# Reading an Antibody Interface Against a Glyoxalase-Superfamily Protein

Target, a putative glyoxalase/bleomycin resistance protein/dioxygenase superfamily protein from Pseudomonadota: MASVRVVGTNHTSFTVRSLDRAIALFRDGLGFEMLSKGPRDPAAIQAITGVVGGDVTIAFLQGPSHRVELIEYHAPAARGSSAPRPCDSGFAHLALDVDDMDTALVVAHEHGLGLLGAVYVIDQGPNAGRRVAYFRDDNGLTLEFLEAKA

Starting binder, an antibody Fv with heavy chain (H:) and light chain (L:), each numbered sequentially: VH: EVQLLESGGGVVQPGGSLRLSCAASGFTFSKYSMNWVRQAPGRGLEWVSAILPSTSSTYYADSVKGRFTISRDNSKNTLYLQMNSLRAEDTAVYYCAKGLGVTKKKGEYIFESYWGQGTLVTVSS VL: DIVMTQSPLSLPVTPGEPASISCRSSQSRGPGGQLSLLDWYLQKPGQSPQLLIYLVSKRLSGVPDRFSGSGSGTDFTLKISRVEAEDVGVYYCMQLEQFPYTFGQGTRLEIK

A model of the two together, with the target as the first chain:
């Protein structure tokens, strides 16, 4: 059987309504390090993504073990926004391990993230005893926080 | 020591304008959302507006939408509320508030909330 | 908007006796949840509001342990196990779950 060899995970990307708001969340709220921020050539964006006339600003931020890419499109004018529920096809989220759920709730709130459900204590499996919660903002992000074991 | 000091209140006629300021010190201002909360004489608390650490994310109570504009200048550690088209029902003490926030000191998370002393806005003929 | 409804609006209490203040939200979080970002404030006479309880049940540092918060569904409760004279003032619940943020009407706690 032949398959390509994946050699690592490079990043997770989010398209957001406001890049500066998303940067504030990850850098100031979650302690990620800003690596870069800048525009990209619309011709390169079209070649890579198929989006015609894409005028973007992209930021990369580095977490302890993972890198995120945050993208704001300024064009094309015909842009949608979506808030798929966890049960809707196409839903995706990023899960991050956090050291304390109460702190995570306060930080998420400071940055405009709201709980989708409740904070839940996992009762079975390898994550038993850890607290978990889903958060969404009106900027296009859905995050899951999973509290590390004491 | 955290301080929030409101200024800019006063007496104004209906239809007039005022700009409130809140000078902040003792914390990293740019990392926290900031709020305006008001209290009419003899009445309860009413949330007015919030601004997230990003200066582009602002929210307003329905009673003030289109008339009030919240802003912040992180380089001056100052929160603002521009109030236009003032009405008698806007008469209140206006509080600047750093709602619940968390800081890390000596390896511990510290949860804190701070409110200013308020500034009085009176809208009357 | 989420409407927060407090009961009672006036609460005369004898010192040393317990007190209980109810706050009900007009909305719940969907199946399996309740509001998590629910604060309780005390405004003492002539003072700015001060936070007592955050995240439904967590006491802010320096708040006496006679204060406790709880919630179930859309119903939230602040309890004071033994009221002291310094507890006089107006108590507000506040939801921070979604914009616009909203307060309850306030409960005036007074000594009989």
């Amino acid at each position: 059987m032949a398959s390509v060899r994946v050699v690592g995970t490079n990043h997770t990307s989010f398209t957001v309504r406001s890049l500066d708001r998303a940067i504030a969340l990850f850098r100031d709220g979650l302690g990620f390090e800003m690596l870069s921020k800048g525009p990209r050539d619309p011709a390169a964006i079209q070649a890579i993504t198929g989006v015609v006339g894409g005028d973007v600003t992209i930021a990369f931020l580095q977490g302890p073990s993972h890198r995120v890419e945050l993208i704001e499109y300024h064009a094309p004018a015909a842009r949608g926004s979506s808030a798929p529920r966890p049960c809707d096809s196409g839903f995706a989220h990023l899960a991050l391990d956090v050291d304390d759920m109460d702190t995570a709730l306060v930080v998420a709130h400071e940055h405009g993230l709201g709980l989708l459900g409740a904070v839940y204590v996992i009762d079975q499996g390898p994550n038993a005893g850890r607290r978990v919660a889903y958060f969404r903002d009106d900027n296009g992000l859905t995050l899951e926080f999973l509290e590390a074991k004491a | 020591e955290v301080q929030l000091l409101e200024s800019g209140g006063g007496v104004v006629q209906p239809g007039g304008s005022l700009r409130l300021s809140c000078a902040a010190s003792g914390f990293t201002f740019s990392k926290y959302s900031m709020n305006w909360v008001r209290q009419a004489p003899g009445r309860g608390l009413e949330w007015v507006s919030a601004i997230l650490p990003s200066t582009s994310s602002t929210y307003y109570a329905d009673s003030v939408k289109g008339r009030f504009t919240i802003s912040r200048d992180n380089s001056k550690n100052t929160l603002y509320l521009q109030m236009n088209s003032l009405r008698a029902e806007d008469t209140a003490v206006y509080y600047c508030a750093k709602g619940l926030g968390v800081t890390k000191k000596k390896g511990e998370y510290i949860f804190e909330s701070y409110w200013g002393q308020g500034t009085l806005v009176t809208v009357s003929s | 908007d989420i409407v927060m409804t407090q009961s009672p609006l006036s609460l005369p209490v004898t010192p040393g006796e317990p007190a209980s203040i109810s706050c009900r939200s007009s909305q719940s979080r969907g199946p399996g949840g309740q509001l998590s970002l629910l604060d309780w404030y005390l405004q003492k006479p002539g003072q700015s509001p001060q936070l007592l309880i955050y995240l439904v049940s967590k006491r802010l540092s320096g708040v006496p342990d006679r204060f406790s918060g709880s919630g179930s569904g859309t119903d939230f409760t602040l309890k004071i196990s033994r009221v002291e004279a310094e507890d006089v003032g107006v108590y507000y619940c506040m939801q921070l779950e979604q914009f616009p943020y909203t307060f309850g009407q306030g409960t005036r706690l007074e000594i009989k």

Every structure and every binding outcome below comes from computation; none has been measured in a laboratory.

## CDR-H1 and CDR-L1

What happens when H:S33A in CDR-H1 and L:S36Y in CDR-L1 are made together?

The pair is predicted to strengthen binding, and both mutations are carried forward. H:Ser33 bonds to the target's Glu110 through both backbone and side chain; H:Ala33 keeps the backbone bond and rests against the same residue. L:Ser36 only grazes the target's Leu115, whereas L:Tyr36 lies against Leu115, Ala118 and Val119 and hydrogen-bonds to the backbone of Val119. The larger aromatic ring probably suits this mostly nonpolar patch, though the two mutations are not separated.

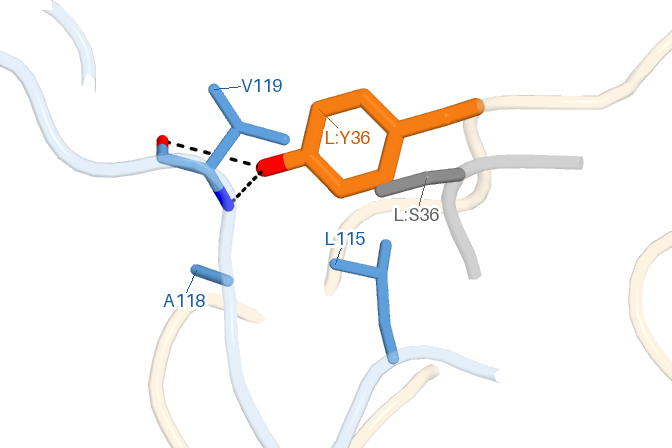
L:S36Y beside target residues Leu115, Ala118 and Val119, with the old side chain gray, the new one orange and the target blue. The close-ups each come from a single predicted structure, whose polar contacts are dashed; only those that persist from model to model count as bonds in the text.

## CDR-H2 and its neighbors

How does the parent sequence respond to H:S54E and H:S56D in CDR-H2, combined with H:L100V in CDR-H3?

Predicted affinity is lower, so the parent sequence stands. H:Ser54 rests on the target's Arg21, but H:Glu54 ends up near Asp28, where two negative charges probably repel. H:Asp56 does make a hydrogen bond to Ser18, which H:Ser56 merely brushes. H:Leu100 sits against Val106; the smaller H:Val100 has only slight contact with Val106 and Glu110. The share of each mutation is unknown.

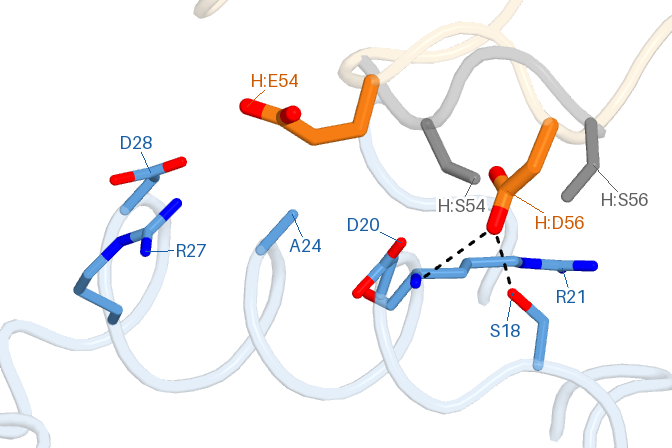
H:S54E and H:S56D near target residues Ser18, Asp20, Arg21 and Asp28.

What if H:S54E comes instead with its neighbor H:T55G and with L:E97K in CDR-L3?

This variant is expected to enhance affinity, and all three mutations join the parent sequence. Here H:Glu54 lies against the target's Asp20 and Arg21, and its negative charge plausibly suits the arginine. H:Ser57 gains a hydrogen bond to Arg21 while H:Tyr59 loses its own. Position H:55 has no steady contact before or after, and L:Lys97 gives up only a faint touch on Leu115. L:Arg29 also loses its contacts with Leu115, so the gain is not free of cost.

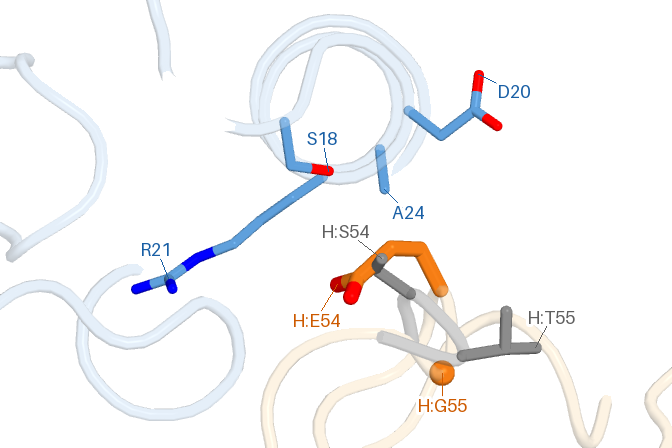
H:S54E and H:T55G near target residues Ser18, Asp20 and Arg21.

Can CDR-H2 take H:L52Y together with the shorter acid of H:E54D?

The double mutation is predicted to be harmful, and it is dropped. Yet H:Tyr52 keeps the contacts of H:Leu52 with the target's Arg21 and Gly112. H:Asp54 leaves Asp20 but stays on Arg21 and adds a hydrogen bond to its backbone. H:Tyr59 even gains a bond to Asp138, while L:Tyr36 trades Ala118 for Leu105. These contacts do not explain the loss.

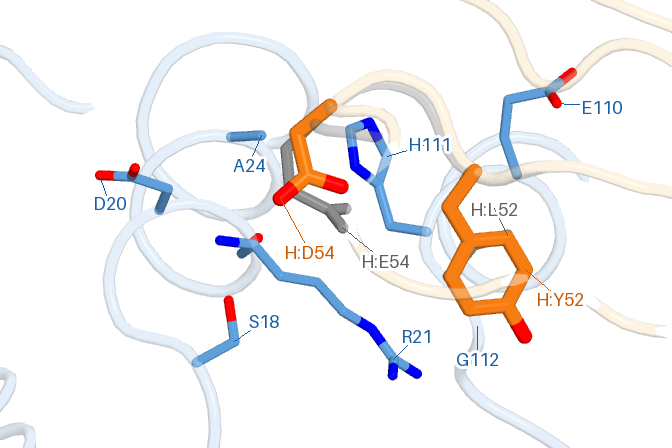
H:L52Y and H:E54D near target residues Asp20, Arg21, His111 and Gly112.

What do two histidines, H:P53H and H:E54H, do in CDR-H2 when L:Y36L is made in CDR-L1?

Binding is predicted to weaken sharply, and the parent sequence is kept. In it, H:Pro53 touches the target's His111, H:Glu54 covers Asp20 and Arg21, and L:Tyr36 covers Leu115, Ala118 and Val119. The model finds no reliable placement for the variant, so its new contacts cannot be read and no single mutation can be blamed.

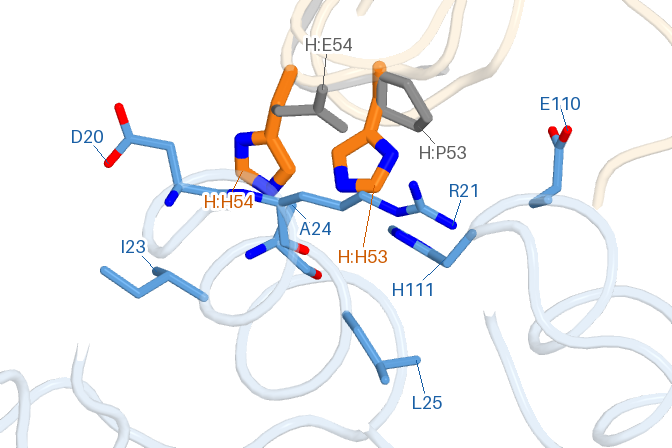
H:P53H and H:E54H, with the variant laid onto the earlier design's pose, near target residues Asp20, Arg21 and His111.

How does the interface take H:S57W in CDR-H2, H:F111E in CDR-H3 and L:P31V in CDR-L1?

Predicted affinity is far lower, and none of the three is kept. The parent's H:Ser57 hydrogen-bonds to the target's Arg21, H:Phe111 rests on Thr103 and Val106, and L:Pro31 skims Leu116 and Gly117. Again the variant has no trustworthy pose. A charged glutamate is probably a poor stand-in for phenylalanine beside Val106, but the result belongs to the trio.

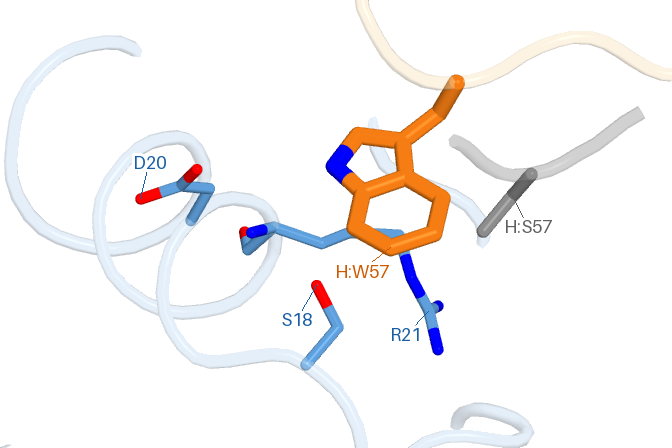
H:S57W near target residues Ser18, Asp20 and Arg21.

What follows from placing aspartates at H:E54D and H:S56D while reversing the light chain with L:Y36S?

The variant is predicted to weaken binding and is set aside. H:Asp54 keeps the target's Arg21 but not Asp20. H:Asp56 swaps a hydrogen bond with Ser18 for a place near Asp20, a like charge. L:Ser36 has only light contact with Leu115 and Val119, probably because it is too small to replace tyrosine. A new H:Tyr59 bond to Arg21 and a new H:Val102 contact with Val106 do not offset the predicted loss.

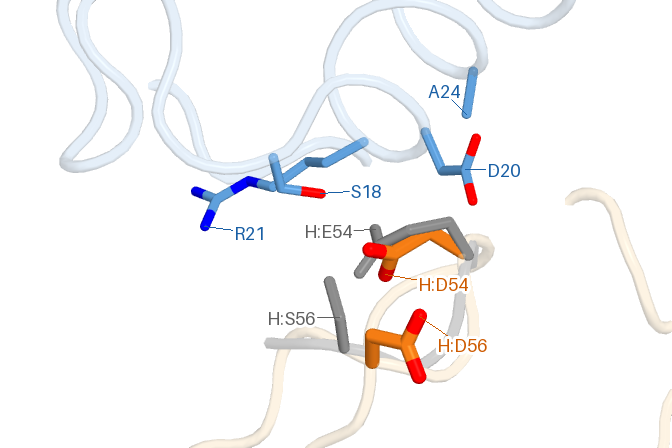
H:E54D and H:S56D near target residues Ser18, Asp20 and Arg21.

Does it matter if H:A33S restores the original serine in CDR-H1 while L:Y36E puts an acid in CDR-L1?

Together they are expected to reduce affinity, so the parent sequence remains unchanged. H:Ser33 keeps the backbone bond to the target's Glu110 and adds a side-chain bond to that residue's backbone. L:Glu36, however, keeps only a trace of contact with Leu115, losing Ala118 and Val119. A charged side chain probably fits these nonpolar neighbors badly, although the variant does not isolate it.

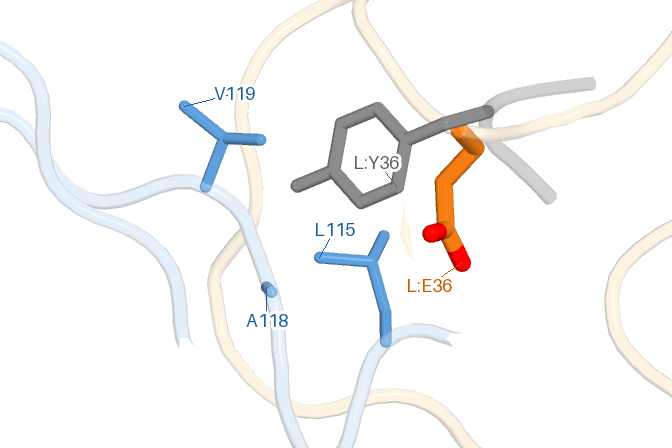
L:Y36E beside target residues Leu115, Ala118 and Val119.

## CDR-H3

What do H:G99R and H:E108K in CDR-H3 bring, alongside L:G32A in CDR-L1?

This trio is predicted to be helpful, and all of it enters the parent sequence. H:Gly99 has no steady contact, while H:Arg99 forms a salt bridge with the target's Glu110, an attraction of opposite charges that likely contributes. H:Lys108 touches nothing steadily, as H:Glu108 did before it, and L:Ala32 loses a faint contact with Ala118. H:Val102 shifts from Thr103 to Val106.

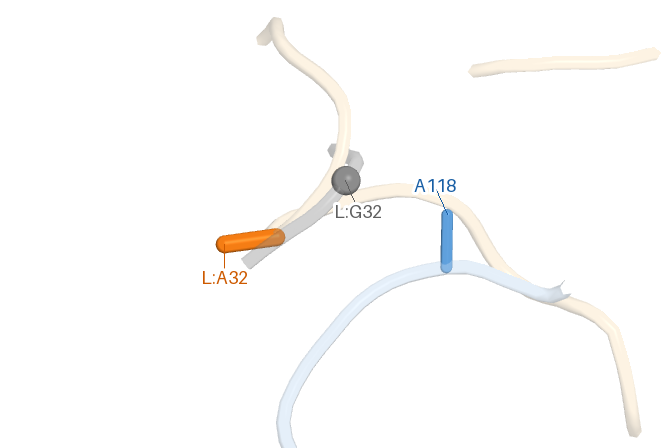
L:G32A beside target residue Ala118.

How does the new parent sequence fare with H:K104N in CDR-H3, H:E54D in CDR-H2 and L:Y36S in CDR-L1?

Predicted affinity drops by a wide margin, and the variant is discarded. H:Asp54 holds on to the target's Asp20 and Arg21 and gains a bond to the Arg21 backbone, and H:Ala33 rests on Glu110. Elsewhere there are losses: H:Lys104 has a salt bridge with Asp99 that uncharged asparagine cannot form, and L:Ser36 has no steady contact at all. How the damage divides between them is unresolved.

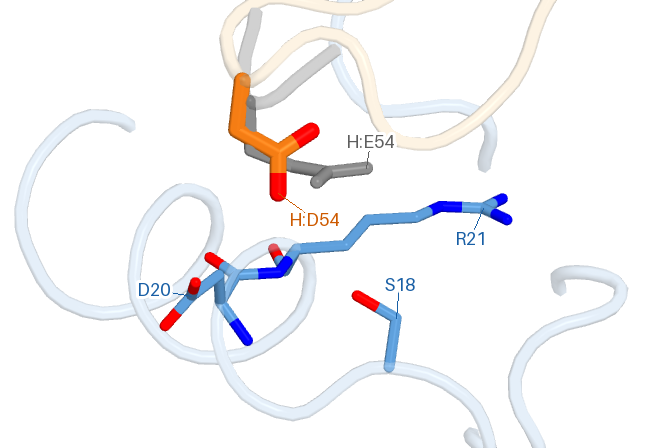
H:E54D near target residues Ser18, Asp20 and Arg21.

Is one basic residue as good as another, when H:R99K in CDR-H3 is paired with H:Y59D in CDR-H2?

The pair is predicted to be harmful, and H:Arg99 and H:Tyr59 stay. H:Lys99 loses the salt bridge with the target's Glu110 and only skims His109, so positive charge alone is apparently not enough here. H:Asp59 drops the slight contacts of H:Tyr59 with Arg21 and Asp138. H:Glu54 also comes uncomfortably near Asp20, and H:Val102 returns from Val106 to Thr103.

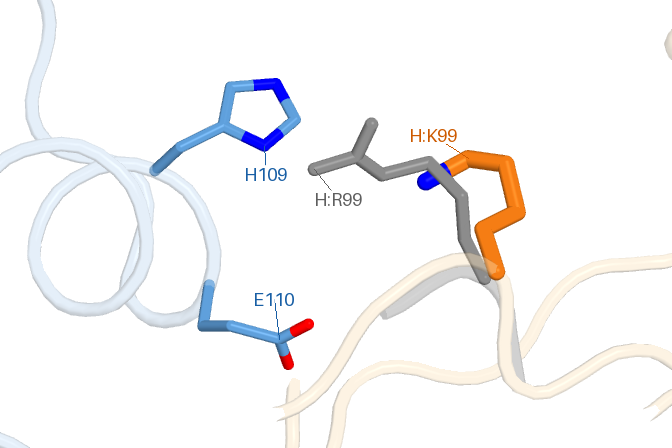
H:R99K near target residues His109 and Glu110.

What if H:R99Y and H:F111L alter CDR-H3 while H:S57D adds an acid to CDR-H2?

Binding is predicted to be much weaker, and the parent sequence holds. H:Asp57 gains salt bridges with the target's Arg17 and Arg21, though it also sits near the like-charged Asp138. H:Tyr99, being uncharged, cannot keep the salt bridge to Glu110, and H:Leu111 retains only a light touch on Val106 where H:Phe111 covers Thr103 as well. The new salt bridges evidently do not compensate in the prediction.

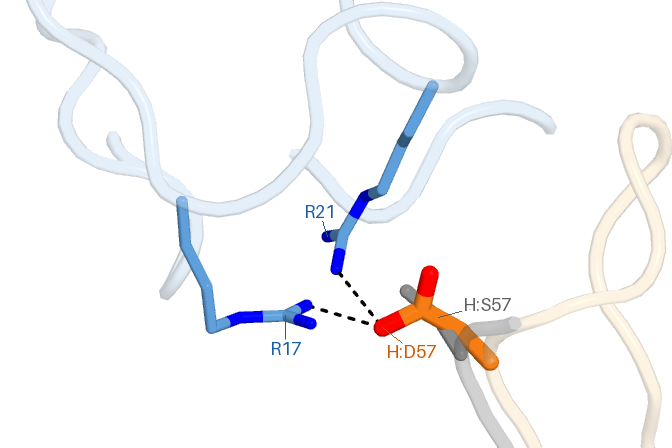
H:S57D near target residues Arg17 and Arg21.

## The light-chain face and the wider interface

How do L:L37V in CDR-L1, L:L55K in CDR-L2 and L:L96F in CDR-L3 act as a set?

Predicted affinity is far lower, and all three are rejected. In the parent sequence, L:Leu37 and L:Leu96 rest on the target's His109, and L:Leu55 covers Asp102, Leu105 and Val106. The variant adopts a different pose: L:Val37 has no steady contact, L:Lys55 reaches Asp28 and His111, and L:Phe96 just meets Thr103. Because the whole arrangement moves, no residue-by-residue cause can be drawn.

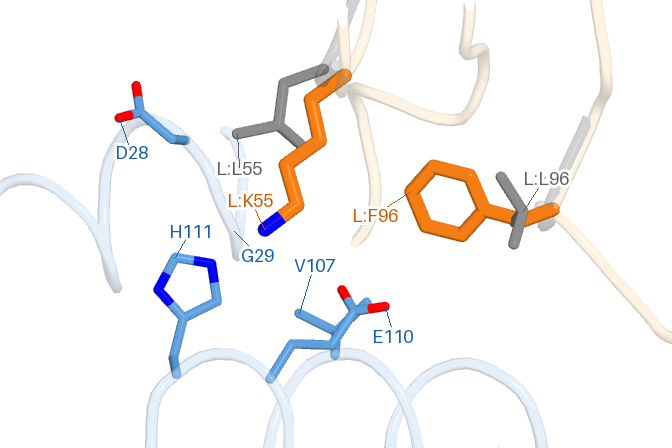
L:L55K and L:L96F, with the old binder laid onto the new pose, near target residues Asp28, Val107, Glu110 and His111.

Can larger side chains, H:A33R in CDR-H1 and L:Y36W in CDR-L1, work alongside H:K104S in CDR-H3?

The combination is expected to reduce affinity and goes no further. H:Arg33 gains hydrogen bonds to the target's His109 and lies against Glu110. Against that, uncharged H:Ser104 cannot keep the salt bridge with Asp99. L:Trp36 still covers Leu115 and Ala118 but loses Val119, including the bond to its backbone, and the L:Leu96 backbone bond to His109 disappears.

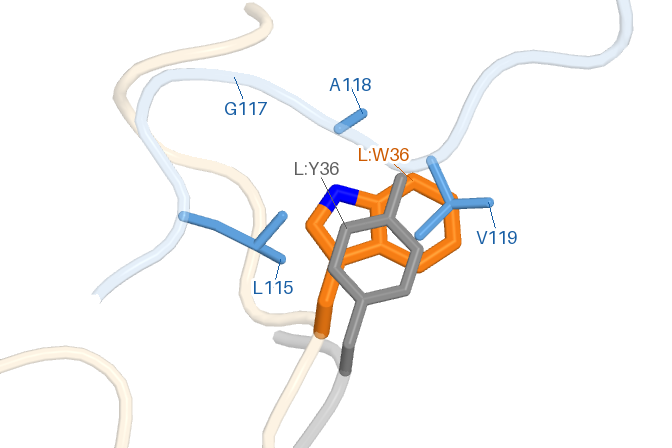
L:Y36W beside target residues Leu115, Gly117, Ala118 and Val119.

What becomes of the interface with H:E54Y in CDR-H2 and H:L100H and H:Y109N in CDR-H3?

The prediction is a large loss of affinity, and the parent sequence is retained. There, H:Glu54 covers the target's Asp20 and Arg21, H:Leu100 rests on Val106, and H:Tyr109 hydrogen-bonds to Asp99 while touching Thr103. No dependable pose emerges for the variant, so the contacts cannot show which replacement matters most.

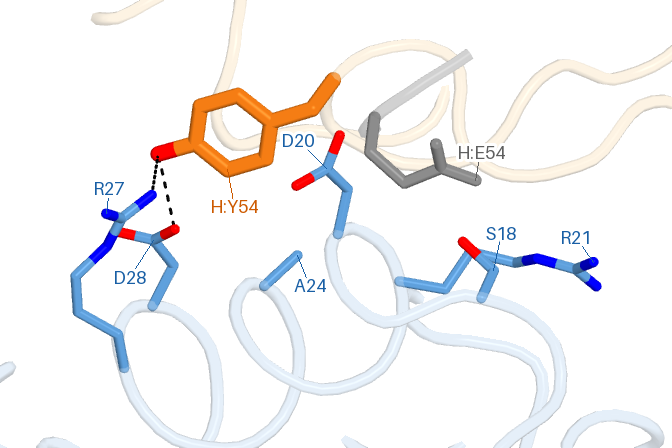
H:E54Y near target residues Asp20, Arg21 and Asp28.

## The final sequence

The best design overall is the parent sequence that gained H:G99R, H:E108K and L:G32A, on top of H:S33A, H:S54E, H:T55G, L:S36Y and L:E97K. Its predicted affinity is far higher than that of the starting binder.

Final binder, heavy and light chains: VH: EVQLLESGGGVVQPGGSLRLSCAASGFTFSKYAMNWVRQAPGRGLEWVSAILPEGSSTYYADSVKGRFTISRDNSKNTLYLQMNSLRAEDTAVYYCAKRLGVTKKKGKYIFESYWGQGTLVTVSS VL: DIVMTQSPLSLPVTPGEPASISCRSSQSRGPAGQLYLLDWYLQKPGQSPQLLIYLVSKRLSGVPDRFSGSGSGTDFTLKISRVEAEDVGVYYCMQLKQFPYTFGQGTRLEIK

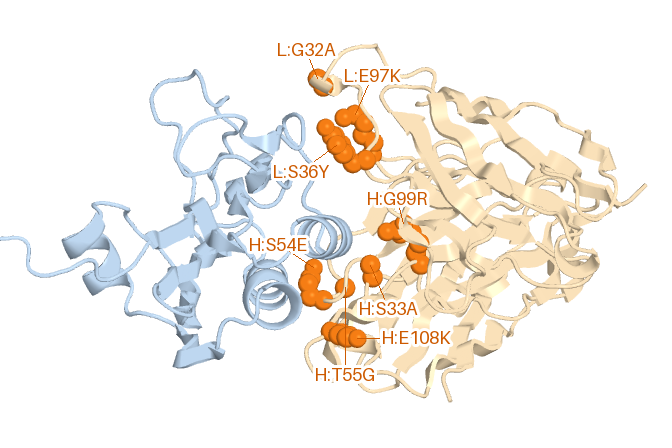
The whole final complex, with the target pale blue, the binder pale orange and the side chains that differ from the start shown as orange spheres.

## What this target wants from a binder

The predictions favor a tyrosine at L:36, against the target's Leu115, Ala118 and Val119. Serine, glutamate, leucine and tryptophan all appear in weaker variants, always with other mutations. At H:54 they favor glutamate beside Arg21, but only when it settles there rather than near Asp28; aspartate, histidine and tyrosine never appear in an improved variant.

In CDR-H3, arginine at H:99 is favored for its salt bridge to Glu110, with lysine and tyrosine both in weaker variants. A lysine at H:104 pairs with Asp99, and neutral replacements accompany losses. Around Thr103 and Val106, the safer course is to keep H:Phe111 and H:Leu100, and to keep H:Tyr109 by Asp99. On the light chain, leucines at L:37, L:55 and L:96 serve His109 and the Asp102–Val106 stretch, though they are tested only as a group.

What to avoid, as far as these predictions go, is extra acid near Asp20 and Asp28, charge against the nonpolar patches, and trading an established contact for a new one elsewhere. Most mutations are tested in company, so these remain leanings rather than rules.